# What a minibinder needs against yeast POP5

The target is Ribonuclease P/MRP protein subunit POP5, from Saccharomycetaceae.

Target sequence: MVRLKSRYVLFEIIYPPESMAEAELDRMDDVMMGFHKSTRNYHEINSKTILQEIRRVVQYNFGDLGSGQLTSLLHLKYFSNATSTGILRCHREDLNILLTTLALVNKIGDCEGIILNPVKVSGTIKKLEQYAIRRNHNFINALKRFELNKMKISEMNMESSTFENEIRDIPMDSEDN

Starting binder, 63 residues: NKKKLKKEFKKRAKRILKEFKEAQERKKSYRKANGIYYYFEFDGFSLEDLKKVLEEFAEKIAK

The predicted pose of the binder on its target:
Amino acid sequence: MVRLKSRYVLFEIIYPPESMAEAELDRMDDVMMGFHKSTRNYHEINSKTILQEIRRVVQYNFGDLGSGQLTSLLHLKYFSNATSTGILRCHREDLNILLTTLALVNKIGDCEGIILNPVKVSGTIKKLEQYAIRRNHNFINALKRFELNKMKISEMNMESSTFENEIRDIPMDSEDN
Amino acid sequence: NKKKLKKEFKKRAKRILKEFKEAQERKKSYRKANGIYYYFEFDGFSLEDLKKVLEEFAEKIAK
Repeated sequence: MVRLKSRYVLFEIIYPPESMAEAELDRMDDVMMGFHKSTRNYHEINSKTILQEIRRVVQYNFGDLGSGQLTSLLHLKYFSNATSTGILRCHREDLNILLTTLALVNKIGDCEGIILNPVKVSGTIKKLEQYAIRRNHNFINALKRFELNKMKISEMNMESSTFENEIRDIPMDSEDN
Repeated sequence: NKKKLKKEFKKRAKRILKEFKEAQERKKSYRKANGIYYYFEFDGFSLEDLKKVLEEFAEKIAK
């Protein structure tokens, strides 16, 4: 029996902006980080619809050959609308087709203009868990250093605790050992 | 006909490259407009990586 070698992709959903003043945009820089939250009604965005769109896009761009190759091990291990964050699993050899497909996705259901943005790739979920927790801590610490709104920081701490618990509960795959 | 399929994929590959560049530009625009992002971007998949993927897939069709 051939053991399957997997890759895991931590991704976030970036939504199109509703509005923002240009001066506000100039004050925001790349130092601040965080999980995106939906500013629109996103009840159509879930594990099922995300996978359906990924499969549609890979079929459209790579045909039956690419679709059959990618979807054989494609699995959405985790997704939360609260943090707009998910983890996809694919075969090691299909990673680059998956990354291409994610870049080409621009809608899910009737929610148009979205971006599936990969954040980290790893051979194990445990490494993604560690990265996601560290990324979340770095974001909260950055907000504290800039003395941003205390209510927003409290909300983010609550969301971070929920996120960390959900990530830690993802089942480990056997090949990760 | 495998040569015909490869030629048709190469036309599609040109579109894929264009759409990838547009997606990268859209991501930059959305990042500024949506405010808070993680400081580090995923740096493991570039336009040059995409070109290699498309070339390798075209050769896979020809086999």

Every structure and every outcome below is computed by a prediction model; none has been tested at the bench.

## 1. Y30M, F45M and L50D

This variant mutates helix 1 (Y30M), the loop (F45M) and helix 2 (L50D) of the starting design, and it is a far poorer predicted binder. In the starting design, Y30 spans the target's I14, Y15, P16, P17, G113 and I115 and hydrogen-bonds to the G113 backbone. F45 sits against N96, L99 and T100, and L50 against T100. The mutated complex has no reliable predicted placement, so its new contacts can't be read. Aspartate's charge probably suits L50's greasy position badly, but the three mutations can't be separated.

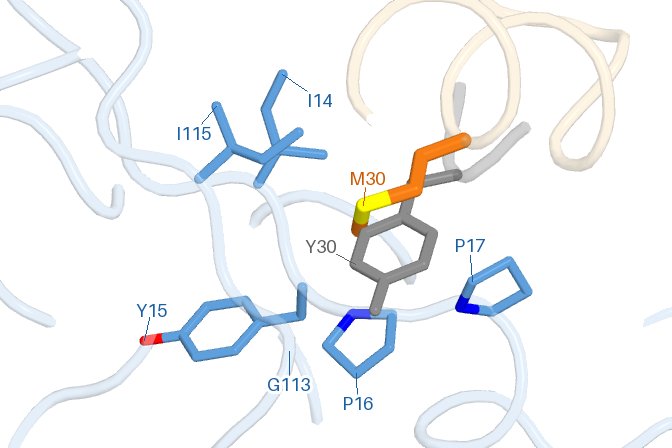
Y30M, with the old side chain in gray, the new one in orange and the target's I14, Y15, P16, P17, G113 and I115 in blue. Throughout, dashed lines are the polar contacts of just the one model drawn; a bond that most other predictions lack is treated as absent in the text.

## 2. F9L, F42G and K60L

F9L in helix 1, F42G in the loop and K60L in helix 2 are together expected to hurt badly. F9 had covered the target's F62, and F42 had covered P118, V119 and V121; L9 and G42 hold neither patch. L60 still meets L65 but gives up the lysine's hydrogen bond to Q69. The whole binder also shifts, so the damage is spread out. One likely factor is that glycine has no side chain to replace F42's ring.

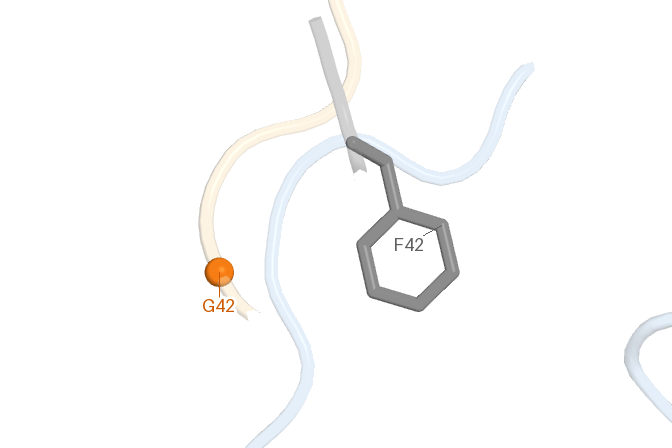
F42G, with the old binder laid onto the new pose and no target residue close enough to be drawn.

## 3. F45Y and L50F

Here both mutations keep a hydrophobic or aromatic character, F45Y in the loop and L50F in helix 2, yet the variant is a far poorer predicted binder than the running best. Y45 still rests on the target's L99 and T100 and adds hydrogen bonds to T100 and to the backbone of N96. F50 keeps T100 and gains L104. On paper the contacts look richer, so they don't explain the loss.

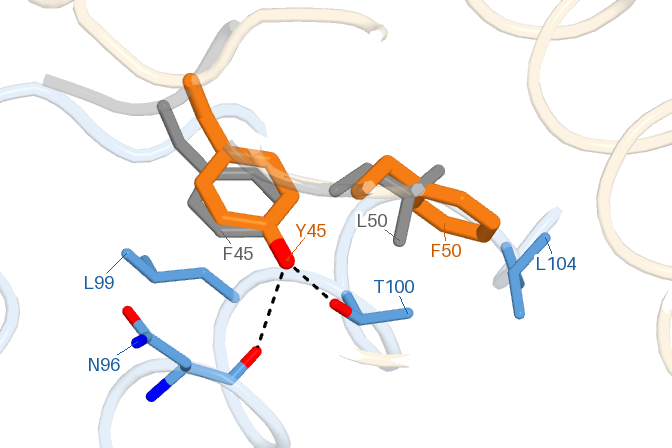
F45Y and L50F beside the target's N96, L99, T100 and L104.

## 4. F45N and K60W

With F45N in the loop and K60W in helix 2, the prediction is worse. N45 keeps L99 and hydrogen-bonds to T100, but no longer covers N96. W60 lies against L65 and Q69 without the hydrogen bond K60 made to Q69. Contacts from I16 to L104 and from F57 to L65 also disappear. Asparagine is small and polar, which probably makes it a weak stand-in for phenylalanine beside L99, though K60W may share the blame.

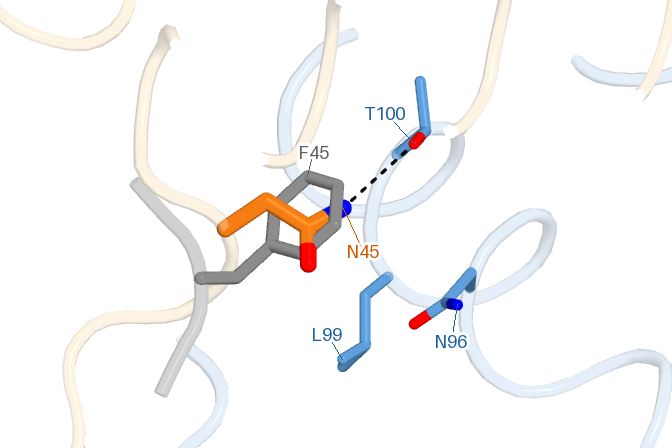
F45N beside the target's N96, L99 and T100.

## 5. N34Y and Y37E

N34Y, near the end of helix 1, and Y37E, in the loop that follows, are expected to help, and both are carried forward. N34 had only slight contact with the target's I14, M20 and H36. Y34 rests on P17 and hydrogen-bonds to the backbone of Y15. Position 37 makes no lasting contact after the change, and made little before. The larger aromatic side chain at 34 is the likelier source of the gain, but this variant doesn't isolate it.

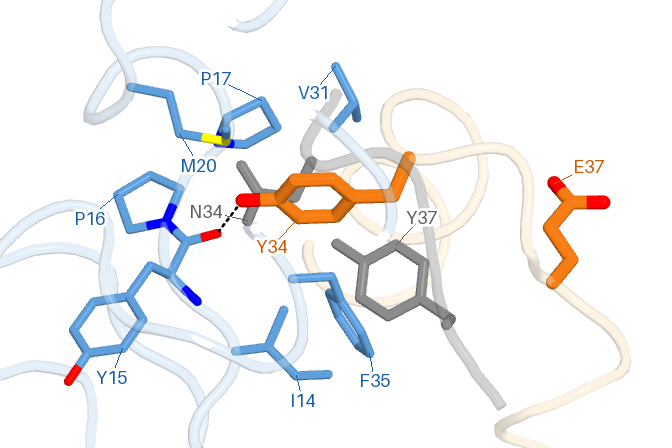
N34Y and Y37E beside the target's I14, Y15, P16, P17, M20, V31 and F35.

## 6. F42M, F45Y and V53E

Two loop mutations, F42M and F45Y, join V53E in helix 2, and the result is a poorer predicted binder than the running best. M42 loses F42's hold on the target's P118, V119 and V121. Y45 keeps N96, L99 and T100 and adds hydrogen bonds to T100 and the N96 backbone. E53 still touches N96 and reaches I97. Placing a charged glutamate beside apolar I97 may be unfavorable, but any of the three could matter.

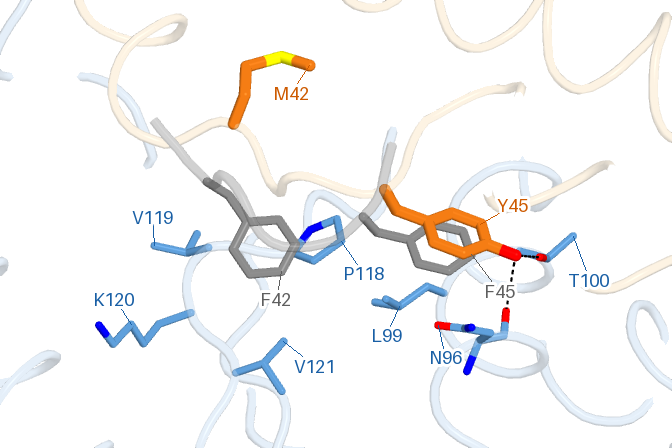
F45Y and F42M beside the target's N96, L99, T100, P118, V119, K120 and V121.

## 7. A23M, I36G and V53T

A23M in helix 1, I36G in the loop and V53T in helix 2 make a better predicted binder, and all three join the running best. A23 had only grazed the target's A103, whereas M23 settles against it. G36 gives up I36's contact with M32, and T53 keeps V53's contact with N96. Methionine's longer hydrophobic side chain plausibly helps at 23, but the gain belongs to the set until the mutations are tested apart.

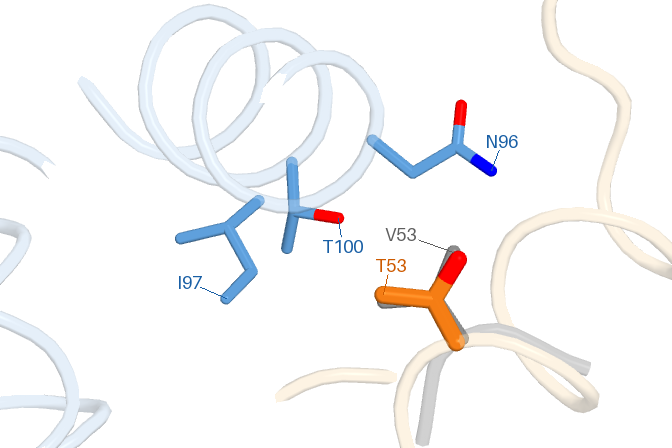
V53T beside the target's N96, I97 and T100.

## 8. E19D and E37D

Both mutations shorten an acidic side chain, E19D in helix 1 and E37D in the loop, and neither direction is favored: the prediction is about level with the running best, which stands. D19 stays at the fringe of the target's L104, as E19 did. D37 loses E37's contact with V31. Keeping the same charge may be why so little changes, even though R15 lets go of Y60 and N61.

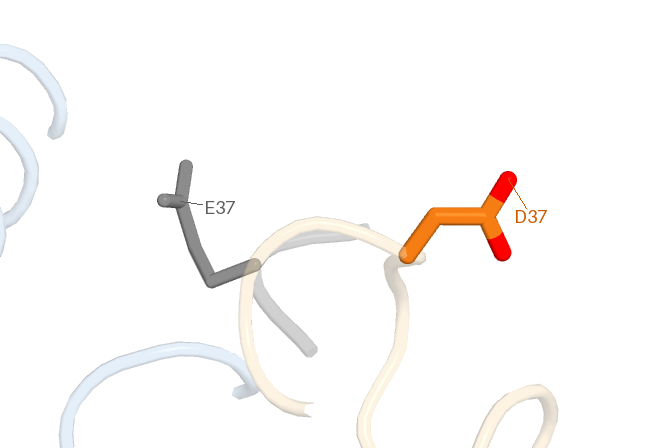
E37D, with the old binder laid onto the new pose and no target residue close enough to be drawn.

## 9. E19D, E37Y and Y38R

E19D returns, now with the loop mutations E37Y and Y38R, and the variant is expected neither to help nor to hurt noticeably. Y37 trades the target's V31 for M28, M32 and F146. Y38 had rested on E12 and hydrogen-bonded to it; R38 forms a salt bridge with E12 instead. Arginine's positive charge suits that acidic residue, but the swap probably just replaces one good polar contact with another.

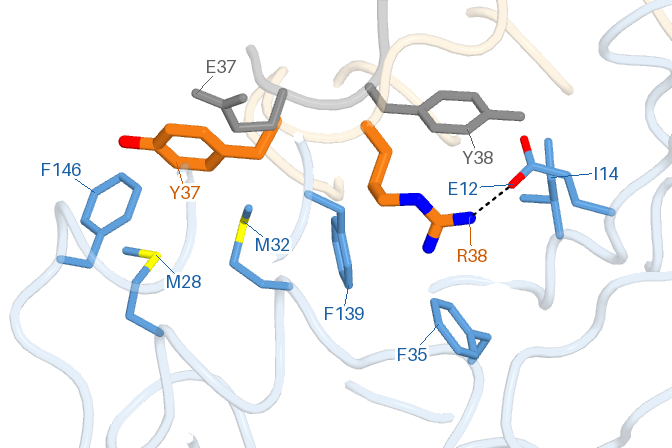
Y38R and E37Y beside the target's E12, I14, M28, M32, F35, F139 and F146.

## 10. E19R, G35S and F45W

E19R sits in helix 1, while G35S and F45W are in loops; together they are expected to hurt. R19 and S35 make only marginal contact, near the target's L104 and D30. W45 keeps L99 and T100 and hydrogen-bonds to N96. Elsewhere, R15 loses Y60 and N61, and M23 loses A103. Tryptophan may simply be too bulky for the site F45 fills, though the other mutations remain possible causes.

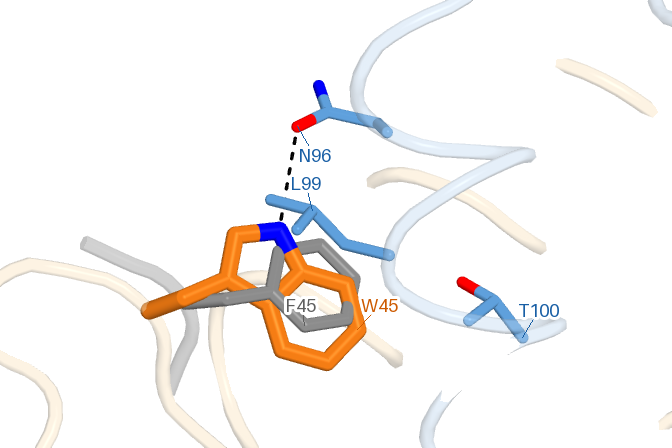
F45W beside the target's N96, L99 and T100.

## 11. E19L and Y30L

Both mutations lie in helix 1, and the variant comes out about even with the running best. L19 now rests properly on the target's L104. L30 keeps only P17 and I115 from Y30's broad footprint and loses the hydrogen bond to the G113 backbone. R26 forms a hydrogen bond to that same backbone, which may make up part of the loss.

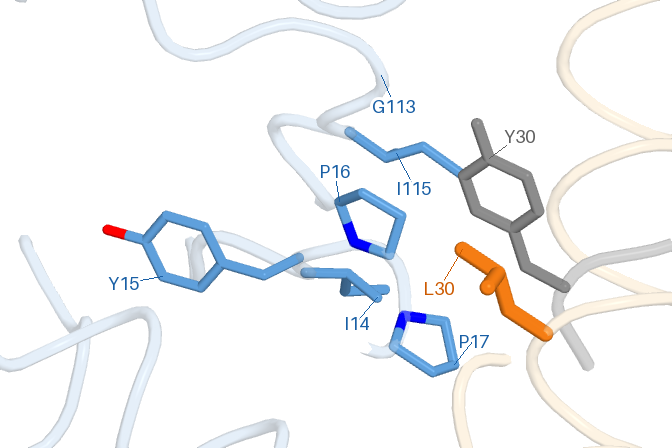
Y30L beside the target's I14, Y15, P16, P17, G113 and I115.

## 12. F20H and F40L

F20H in helix 1 and F40L in the loop leave the prediction essentially unchanged. F20 had lain against the target's A103; H20 only skims A103 and L104. F40 had no lasting contact, while L40 reaches Y131 and R135. The small loss at 20 and the small gain at 40 may offset each other, and neither appears decisive.

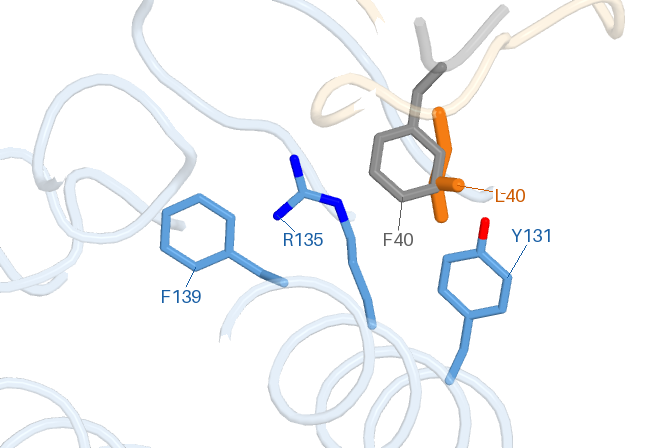
F40L beside the target's Y131, R135 and F139.

## 13. I16Y and Y30M

These two helix 1 mutations make a poorer predicted binder. Y16 keeps I16's contacts with the target's N61 and L104 and adds hydrogen bonds to N61, including its backbone. M30 holds I14, P16 and I115 but drops Y15, P17, G113 and the hydrogen bond to the G113 backbone. R15 and K60 lose contacts too. The shrinking footprint at 30 may contribute, but Y30L cost nothing clear, so I16Y is equally suspect.

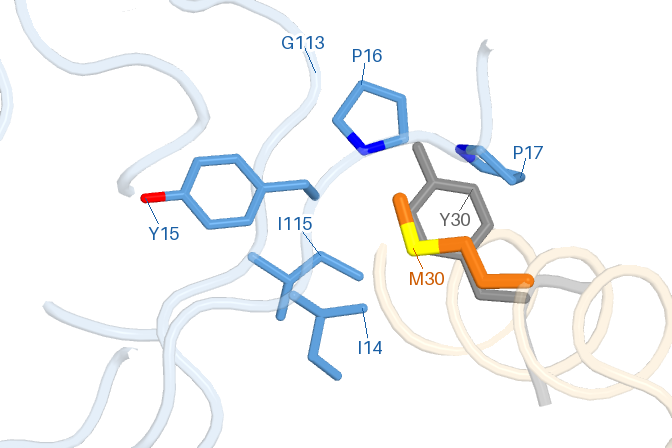
Y30M beside the target's I14, Y15, P16, P17, G113 and I115.

## 14. R15L, Y34L and F57H

R15L and Y34L in helix 1, with F57H in helix 2, produce no clear change. L15 loses R15's contacts with the target's Y60 and N61, though R12 picks up Y60. L34 keeps P17 and gains V31, without Y34's hydrogen bond to the Y15 backbone. H57 retains F62 and L65 and hydrogen-bonds to the F62 backbone. Leucine is still hydrophobic, which probably suits P17 well enough.

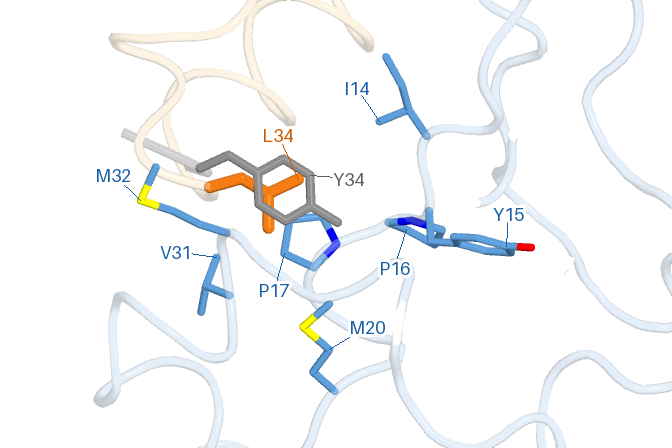
Y34L beside the target's I14, Y15, P16, P17, M20, V31 and M32.

## 15. Y30V and F40Q

With Y30V in helix 1 and F40Q in the loop, the predicted outcome again stays level. V30 keeps only the target's I115 from Y30's wide set of contacts. Q40 hydrogen-bonds to Y131, and R26 moves in on G113, bonding to its backbone. R26 may be covering for the lost tyrosine, as it did beside Y30L.

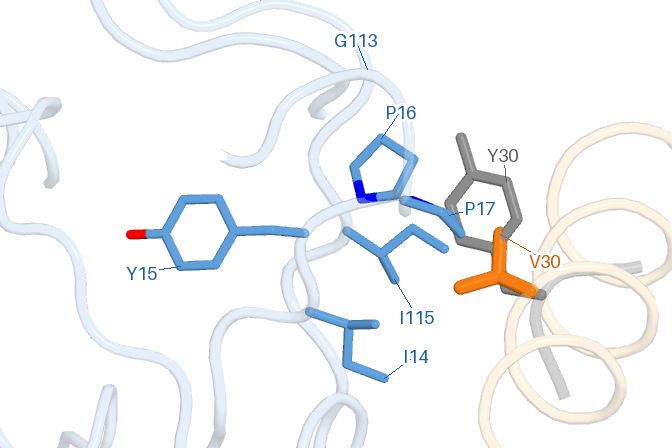
Y30V beside the target's I14, Y15, P16, P17, G113 and I115.

## 16. R12S and R26M

Two helix 1 arginines are replaced, R12S and R26M, and the variant is predicted to bind about as well as the running best. R12 had only faint contact with the target's Y60, N61 and G63, and S12 keeps a trace of N61. M26 stays against I115, as R26 did. A hydrophobic side chain plausibly suits I115 as well as arginine does.

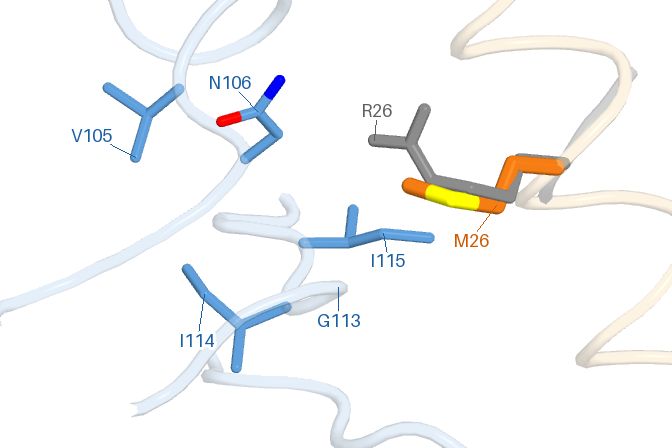
R26M beside the target's V105, N106, G113, I114 and I115.

## 17. A33G, E37M and Y38Q

A33G in helix 1 and the loop mutations E37M and Y38Q leave the prediction about where it was. G33 nearly loses A33's contact with the target's P17. M37 stays on V31. Q38 loses Y38's contact and hydrogen bond with E12. Since the variant holds level without them, those E12 contacts are probably worth little here.

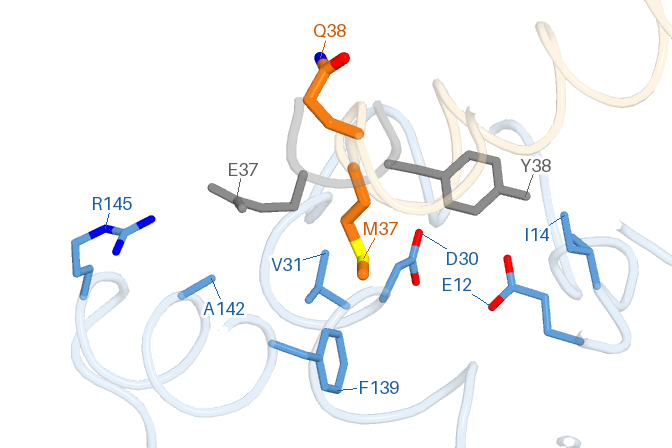
E37M and Y38Q beside the target's E12, I14, D30, V31, F139, A142 and R145.

## 18. E37Y, F40E and A58L

E37Y and F40E in the loop, with A58L in helix 2, are expected to make no real difference. Y37 leaves the target's V31 for M28 and M32. E40 gains a hydrogen bond to N117. L58 touches nothing, as A58 did, probably because that position faces away from the target.

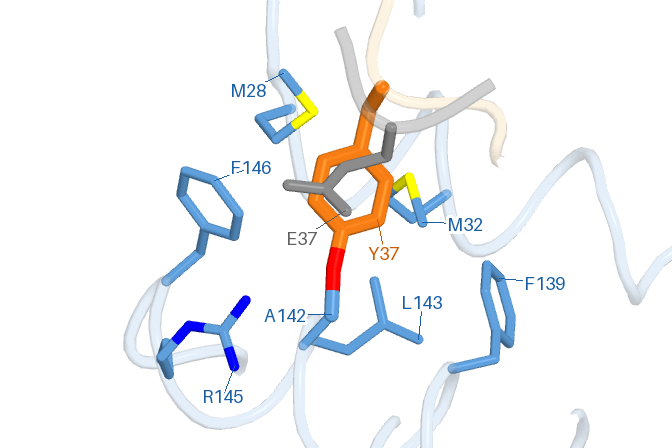
E37Y beside the target's M28, M32, F139, A142, L143, R145 and F146.

## 19. F20Y, Y34N and F57I

F20Y and Y34N in helix 1, with F57I in helix 2, make a poorer predicted binder. Y20 keeps the target's A103. N34 touches V31 but loses P17, M20, M33 and the hydrogen bond to the Y15 backbone. I57 keeps F62 and I97 but not L65 or G66. Small, polar asparagine is probably a poor fit beside P17, though F57I may also contribute.

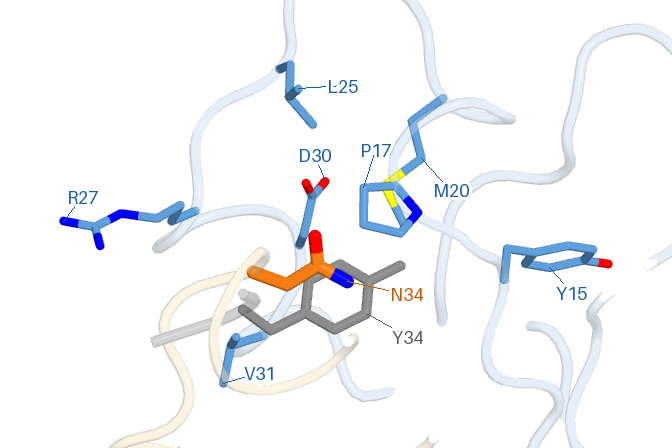
Y34N beside the target's Y15, P17, M20, L25, R27, D30 and V31.

## The overall best

The best design carries A23M, N34Y, I36G, Y37E and V53T, and is a better predicted binder than the starting design.

Final binder: NKKKLKKEFKKRAKRILKEFKEMQERKKSYRKAYGGEYYFEFDGFSLEDLKKTLEEFAEKIAK

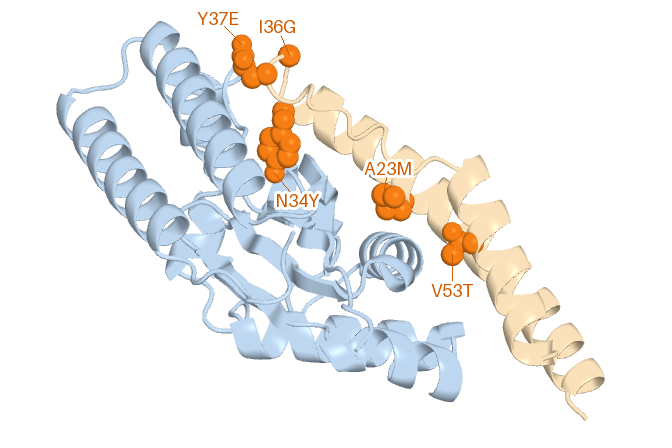
The whole final complex, with the target in pale blue, the binder in pale orange and the side chains that differ from the start as orange spheres.

## What this target wants from a binder

The predictions most consistently favor phenylalanine at binder position 45, against the target's N96, L99 and T100. Methionine, tyrosine, asparagine and tryptophan all appear there in poorer variants, though always with other mutations. Extra hydrogen bonds did not rescue tyrosine. L50 and F42 also look worth keeping, with the same caveat.

At 34, a large side chain that can cover P17 is favored: tyrosine arrived with a gain, leucine held level, and a return to asparagine came with a loss. M23 and T53 also arrived with a gain, but their separate shares are unknown.

Y30 has the widest footprint, yet leucine and valine are tolerated there, so a broad contact need not be an essential one. Positions 37, 38 and 40 accept varied side chains with little predicted effect, and are poor places to look for large gains.

What to avoid is charge at 50 or 53, small side chains at 42 or 45, and the assumption that one more hydrogen bond means a better binder. Testing these mutations singly would settle most of the remaining doubt.